Researcher: How does a small helical binder grip a surface made mostly of loops, where aromatic rings that favor burial sit among acids and serines that need water or polar partners? That is the problem at this site on a C-type lectin domain-containing protein from Acrobeloides nanus.

The target sequence is: MFPLLLLPFIFSLSYSCPNGTFSSSLNTSICYTVLEGAAGKHSWYDGEALCQVQFNGHLASVPNAFLNNFLNGYLDATQSKTHYWIGGTTTTASNASWTWTDGTPFTYTNWEFGDPGTGPYYCTYLEVPEALWGSPYCSYSSSSYAFLCEFLNTNN

The starting minibinder is: MSVEELFEKYVDPDDPASLLKVGRELVKQDKNITDEDKKKAKEFLEKLRKIINKYYDKPKELKKALKKFVKENLKNQSELFKRFAEILEIFIKQ

Predicted starting complex, target first:
């Protein structure tokens, strides 16, 4: 009887993201997953839409170095792609400033040399294993790019 | 690394944006890069990004634009940019 009563505590101590998704120990209220687009549908716009439709989420925001390094390390250990669209974009602010699609303040950055691009229609990817960000046009589409989605963990 | 080795390591023919990656690697690996050349490299990477963004899905137009970019920007430059030009020429000939 009493050993089975500890199961609720075990479940509340686990990262209760759905199978095939993951979380950072720094914020278990957010789950992450990797999605890939269908043929010809590998743009940032395709990724943001897919994250929203499948998970009611967004392409992931990356607000600090700890999360950036965690995501990079996890992806490097578990995935084969080197480019992951993340949620940074200049397409939503009227002055073409950088924003995260989830509304997180866009303060931390980790740009590659020669990035970011300036002006409207630029978007971000995370490059693995370098943990650096590139900024092609949001419409750039290559099958070498996957989508890093974030969504709220509602199961705990 | 030779330019051929850099091309094979960093350039994905199905992802023209990988040409930017090799340009960044050349800058990163150059221990004695001058501030002047670093500034030029940023300018050249920005121009190259715009070319790739415009033409990545139009192979013939991309190669034509890259050939013009090499001629106008990378000829008669330091060894760093000569090596970058050589890598772009390998891509153009694919």
């Amino acid at each position: 009887m009493f050993p089975l009563l500890l199961l609720p505590f075990i479940f509340s101590l686990s990262y209760s993201c759905p199978n095939g998704t993951f979380s950072s120990s720094l914020n278990t209220s957010i789950c992450y997953t990797v999605l890939e687009g269908a043929a010809g549908k590998h743009s940032w716009y395709d990724g943001e839409a897919l994250c929203q439709v499948q998970f009611n989420g967004h392409l992931a925001s990356v607000p600090n170095a700890f999360l950036n390094n965690f995501l990079n390390g996890y992806l490097d250990a578990t995935q084969s792609k080197t480019h992951y669209w993340i949620g940074g974009t200049t397409t939503t602010a009227s002055n073409a400033s950088w924003t995260w699609t989830d509304g997180t303040p866009f303060t931390y950055t980790n740009w590659e040399f020669g990035d970011p691009g300036t002006g409207p229609y630029y978007c971000t990817y995370l490059e693995v294993p370098e943990a650096l960000w590139g900024s092609p046009y949001c419409s750039y589409s290559s099958s070498s790019y996957a989508f890093l989605c974030e969504f709220l963990n509602t199961n705990n | 690394m030779s330019v051929e080795e850099l091309f094979e390591k960093y350039v994905d023919p199905d992802d023209p944006a990988s040409l930017l990656k090799v340009g960044r690697e050349l800058v990163k690996q150059d221990k004695n890069i001058t501030d002047e050349d670093k500034k030029k490299a940023k300018e050249f990477l920005e121009k190259l990004r715009k070319i790739i963004n415009k033409y990545y899905d139009k192979p013939k137009e991309l190669k034509k634009a890259l050939k013009k970019f090499v001629k106008e920007n990378l000829k008669n430059q330091s060894e760093l940019f000569k090596r970058f030009a050589e890598i772009l020429e390998i891509f153009i000939k694919q």

Modeller: Every structure here is computed, and every verdict on binding comes from a prediction about the interface, not a measurement. The binder has 94 residues, and all the target residues we discuss are numbered above 100.

Researcher: The binder's K38, in helix 3, rests against the target's F113. What does the swap K38L do?

Modeller: Predicted binding is weaker, so the starting design remains the current lead. Leucine still meets F113, and the contacts don't explain the loss.

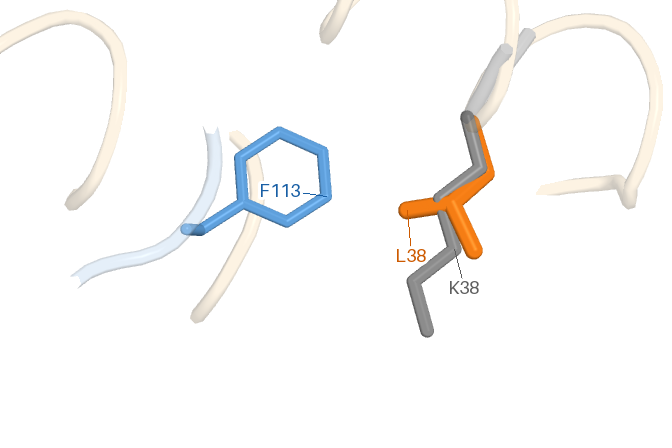
K38L is shown beside the target's F113, with the old side chain gray, the new one orange and target residues blue. These views use one predicted model apiece and draw its polar contacts as dashes; a bond that most other predictions lack is treated as absent in the text.

Researcher: Y56, in a binder loop, lies against Y140 and S141 and hydrogen-bonds to the backbone of S139. What about Y56E?

Modeller: That design is far less likely to bind, by the model, and has no reliable placement on the target. A flexible acid probably cannot replace the ring's broad packing surface.

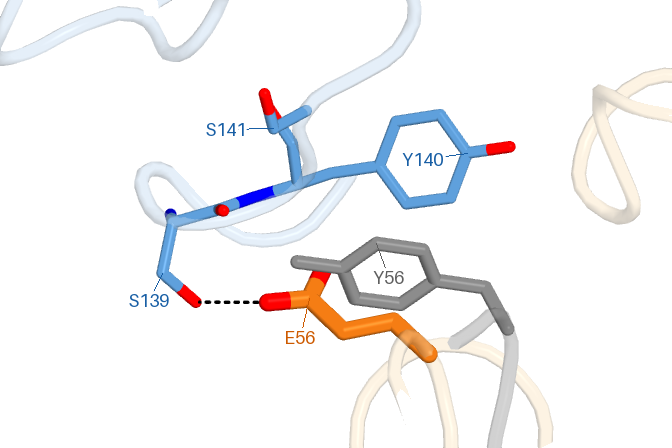
Y56E is shown with the target's S139, Y140 and S141.

Researcher: L45 in helix 3 also contacts F113. How does L45D fare?

Modeller: It is predicted to be severely damaging, and no convincing complex forms. Aspartate would presumably have to shed water beside a nonpolar ring, with little in return.

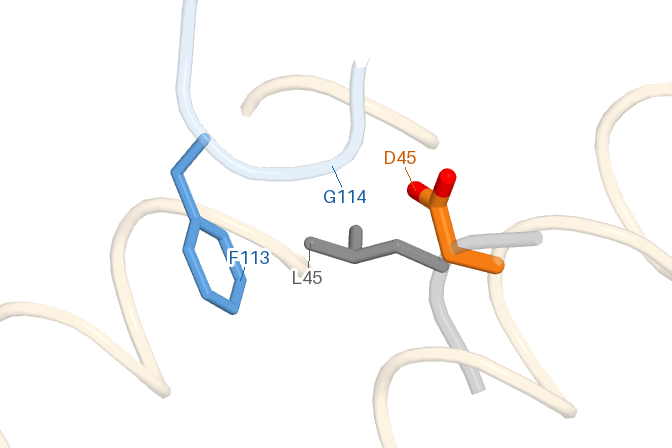
L45D appears beside the target's F113 and G114.

Researcher: R24 in helix 2 touches E112, hydrogen-bonds to the F113 backbone and forms a salt bridge with D115. A41 in helix 3 sits against F113. What if R24L and A41G come together?

Modeller: The modelled interaction gets much weaker, leaving the binder's position uncertain. Leucine cannot make arginine's polar contacts, while glycine removes a methyl group and can loosen a helix. Either swap or both could be responsible.

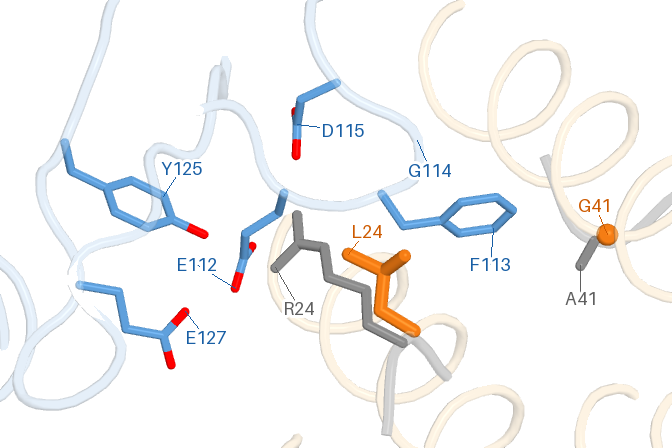
R24L and A41G are shown with target residues including E112, F113 and D115.

Researcher: Back at Y56, with its bond to S139 and contacts with Y140 and S141, what does Y56F do?

Modeller: Predicted binding is stronger, and this design becomes the current lead. Phenylalanine lies against S139, Y140 and S141 without the hydrogen bond. That suggests the ring is the useful part, though it doesn't establish why dropping the hydroxyl helps here.

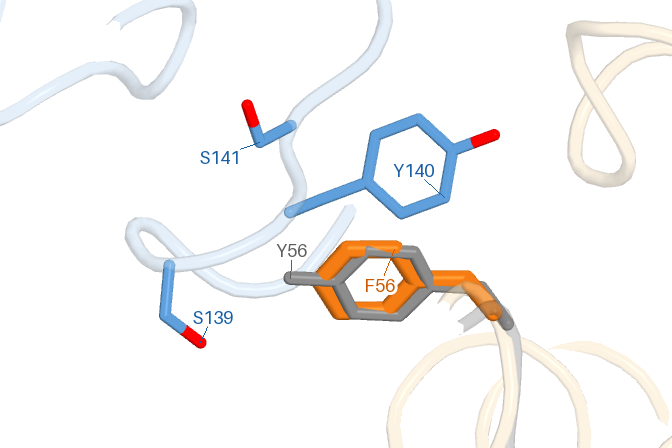
Y56F appears with the target's S139, Y140 and S141.

Researcher: On that background, R24K changes the arginine that meets E112, the F113 backbone and D115. What happens?

Modeller: The design is inferior by the score, so arginine stays. Lysine forms salt bridges with E112 and D115 but lacks the backbone bond. Elsewhere, the binder's K21 gains a bridge to E112, and R49 reaches G117. Charge pairing alone seems insufficient, and arginine's broad, flat tip may fit this loop better.

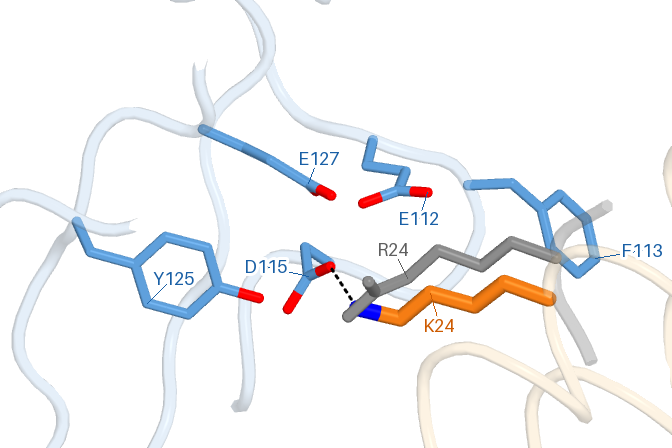
R24K is shown with target residues including E112, F113 and D115.

Researcher: E46 in helix 3 only grazes G117, T118 and Y122. What comes of E46I?

Modeller: It is predicted to be tolerated, with little change, and is not carried forward. Isoleucine just brushes G114, and the binder's A41 loses contact with F113. Position 46 probably lies too far toward the rim to matter much.

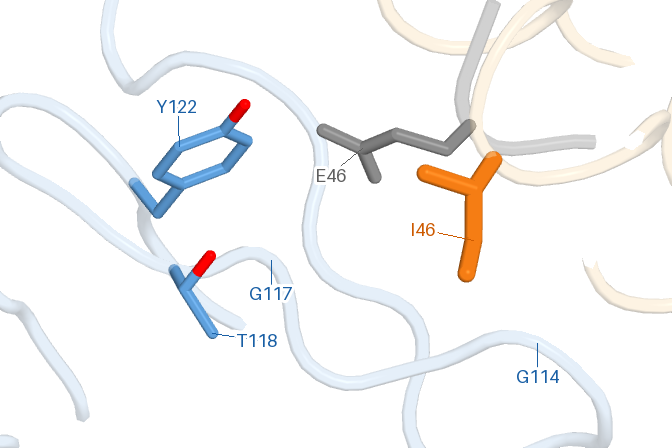
E46I appears with the target's G114, G117, T118 and Y122.

Researcher: V11, in a binder loop, has no lasting contact with the target. And V11R?

Modeller: The swap is predicted to be advantageous and joins Y56F in the current lead. Arginine makes no lasting contact either, but the binder's D12 takes over from D15 in bonding to S144, and D15 meets Y145. R24 gains a salt bridge to E112 while losing its bridge to D115 and its bond to the F113 backbone. The benefit looks indirect, perhaps through a shift in the binder loop.

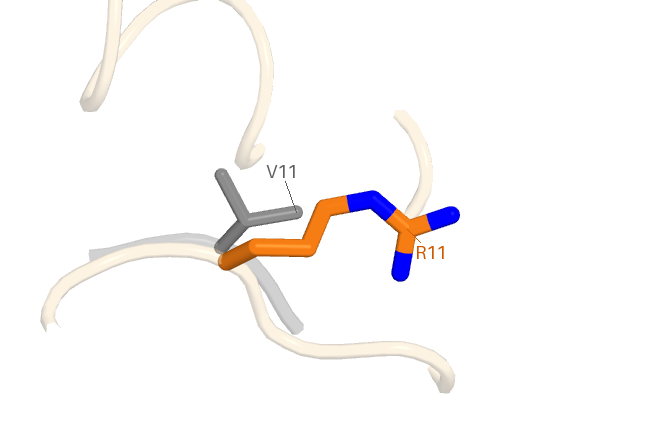
V11R is shown with no target residue near enough to draw.

Researcher: Nearby, D14 hydrogen-bonds through its backbone to S142. How does D14P do?

Modeller: Predicted binding is far weaker, with no dependable bound arrangement. Proline lacks an amide hydrogen and restricts backbone angles, so it may disrupt that bond or the loop's shape.

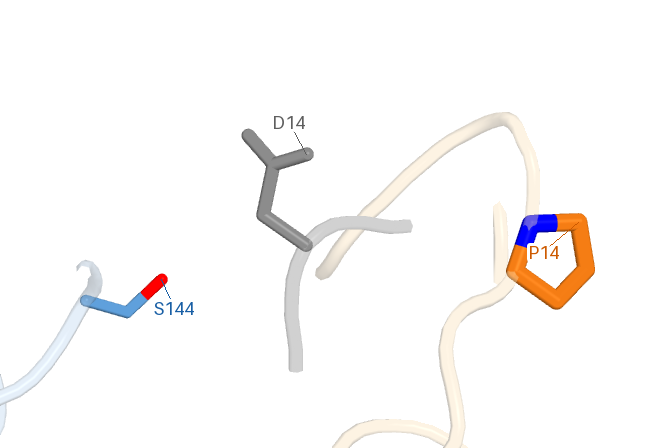
D14P is overlaid on the earlier design's pose, near the target's S144.

Researcher: A17 in helix 2 touches Y140 and bonds to it through the binder's backbone. I87 in helix 5 has no persistent target contact. What about A17M with I87V?

Modeller: This design is superior by the score, and both swaps enter the current lead. Methionine keeps the Y140 interactions and reaches P136, V87 stays out of contact, and R24 regains its bridge to D115. Extra nonpolar packing is a plausible cause, but neither swap is tested alone.

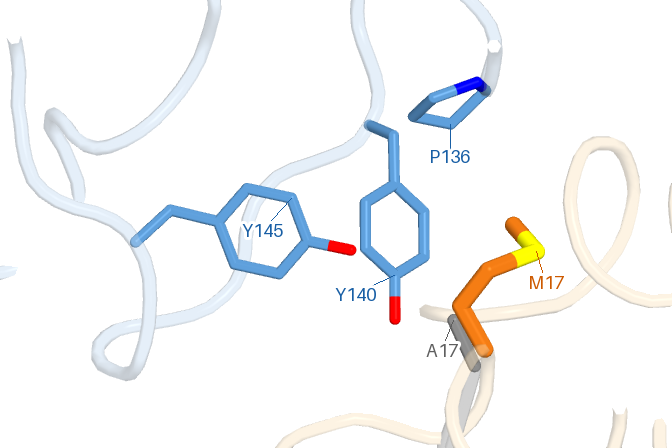
A17M is shown with the target's P136, Y140 and Y145.

Researcher: F56 now rests against Y140 and S141. What if F56Y restores the hydroxyl?

Modeller: The modelled interaction is essentially unchanged, so the current lead keeps phenylalanine. Tyrosine retains the packing and hydrogen-bonds to the backbones of S139 and S141. Those bonds may only repay the cost of taking the hydroxyl out of water, and in this background either ring serves.

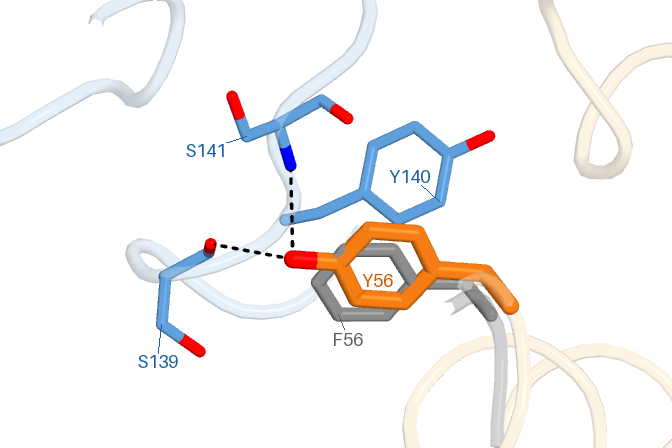
F56Y appears beside the target's S139, Y140 and S141.

Researcher: R49 in helix 3 hydrogen-bonds to the G114 backbone and pairs with D115. What does R49Y do?

Modeller: By the model, it makes the design much less likely to bind. No clear docking emerges. Tyrosine cannot supply the salt bridge, and its rigid ring may fit this loop poorly.

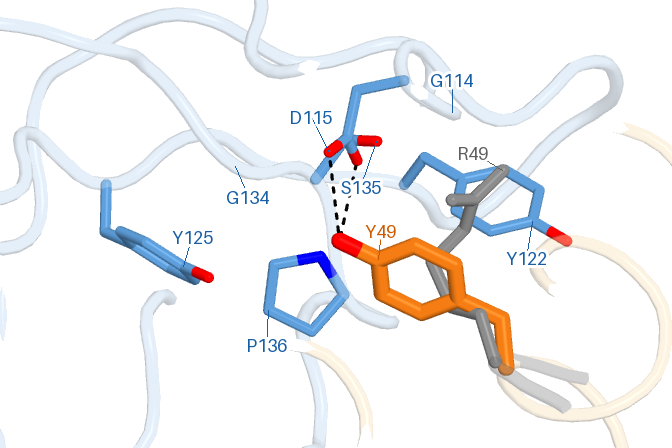
R49Y is shown with target residues including G114, D115 and Y122.

Researcher: Suppose R49T changes that partner of G114 and D115, while F56V changes the ring against Y140 and S141?

Modeller: The pair is predicted to be highly damaging, and the binder finds no trustworthy placement. Both side chains may be too short to reach the old partners, though their effects cannot be separated.

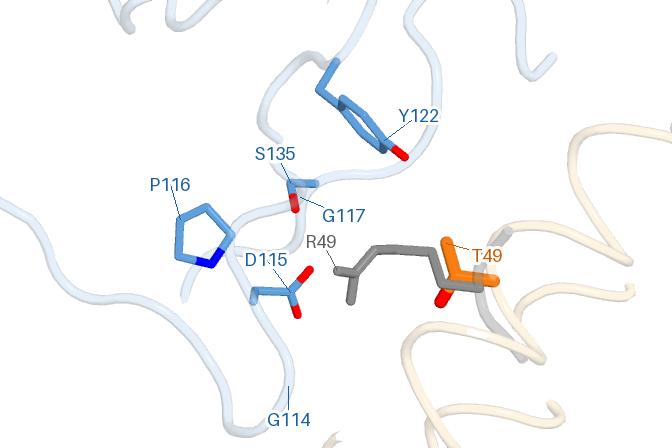
R49T appears with target residues including G114, D115 and P116.

Researcher: In helix 2, P16 skims Y140, while M17 contacts P136 and Y140 and has a backbone bond to the latter. How do P16I and M17E fare together?

Modeller: The modelled interaction gets weaker, and neither is kept. Yet I16 adds a backbone bond to Y140, and E17 retains methionine's contacts while hydrogen-bonding to Y125. Burying a charge or losing proline's rigidity might outweigh those additions.

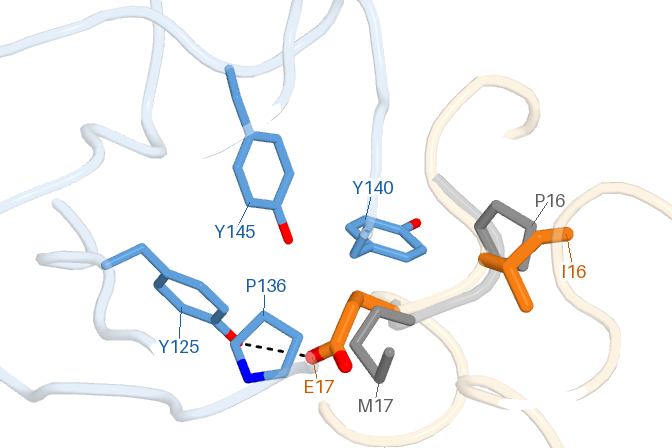
M17E and P16I are shown with the target's Y125, P136, Y140 and Y145.

Researcher: What about R49L alone, at the arginine that engages G114 and D115?

Modeller: That design is far inferior by the score. Leucine makes only glancing contact with G114, D115 and their surroundings. The binder's R24 trades packing against F113 for a bond to its backbone, and K42 loses G114. Together with the other swaps at 49, this suggests a need for arginine's charge, reach and hydrogen bonding.

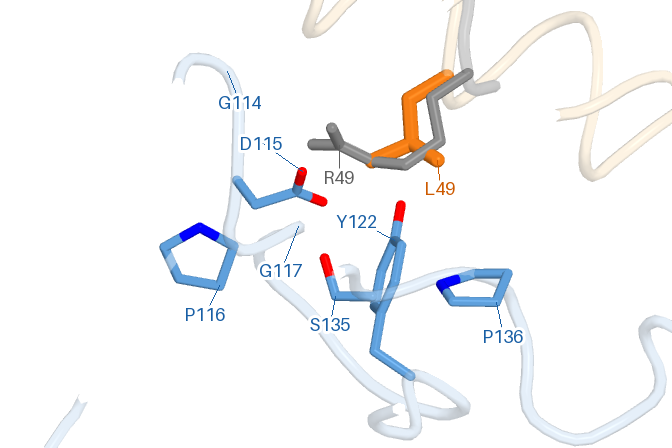
R49L appears with target residues including G114, D115 and G117.

Researcher: N53 in helix 3 touches P136 and Y137 and hydrogen-bonds to the Y137 backbone. What follows from N53F?

Modeller: Predicted binding is much weaker, so asparagine stays. Phenylalanine keeps only the packing against Y137. The binder's R49 gains a bond to the S135 backbone, but K42 loses G114 and F56 loses S141. The ring cannot replace the amide's hydrogen bond, and its bulk probably displaces neighboring contacts.

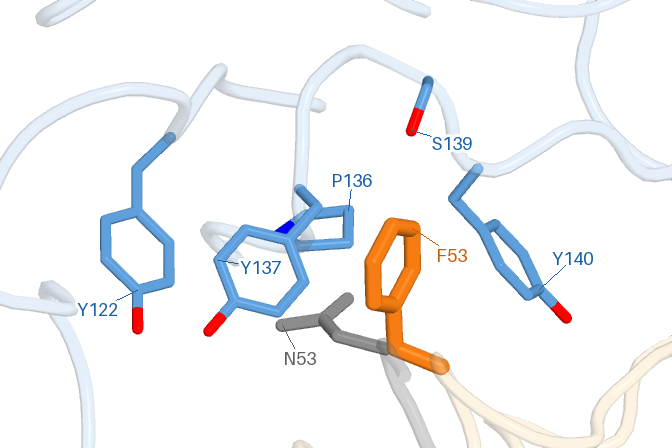
N53F is shown with target residues including P136, Y137 and Y140.

Researcher: Which design comes out best overall?

Modeller: The one carrying V11R, A17M, Y56F and I87V. Its predicted binding is far stronger than the starting design's, and its interface is modelled with confidence.

Its sequence is: MSVEELFEKYRDPDDPMSLLKVGRELVKQDKNITDEDKKKAKEFLEKLRKIINKYFDKPKELKKALKKFVKENLKNQSELFKRFAEVLEIFIKQ

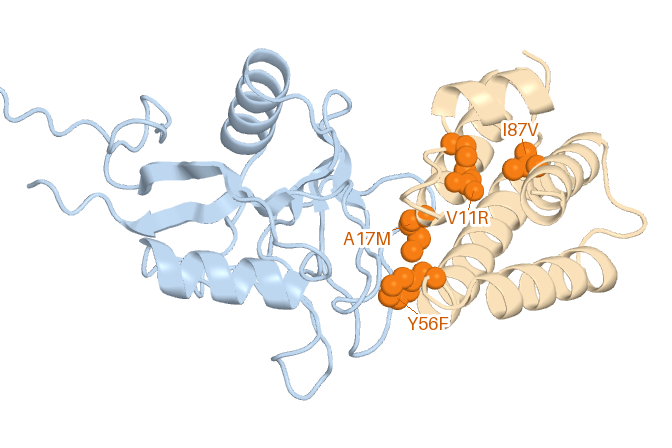
The final complex shows the target in pale blue and the binder in pale orange, with side chains that differ from the start as orange spheres.

Researcher: So what does this target want from a binder?

Modeller: The predictions favor nonpolar cover for the target's F113, supplied by the binder's V27, A41, L45 and the long chains of K38 and K42. Beside it they favor arginines, with R24 facing E112 and D115, and R49 engaging D115 and the G114 backbone. K21 pairs with the target's E127 and E130, though it is never varied.

Along the target loop from P136 to Y145, they favor a small hydrogen-bonding side chain at binder position 53 and an aromatic ring at 56, while D12, D14 and D15 supply polar contacts. Methionine at 17 looks useful, on the evidence of a paired swap, and arginine at 11 seems to help indirectly.

They argue against acids at 45 or 56, leucine at 38, proline at 14, a bulky ring at 53, and replacing R24 or R49. An added hydrogen bond or salt bridge does not by itself make predicted binding stronger.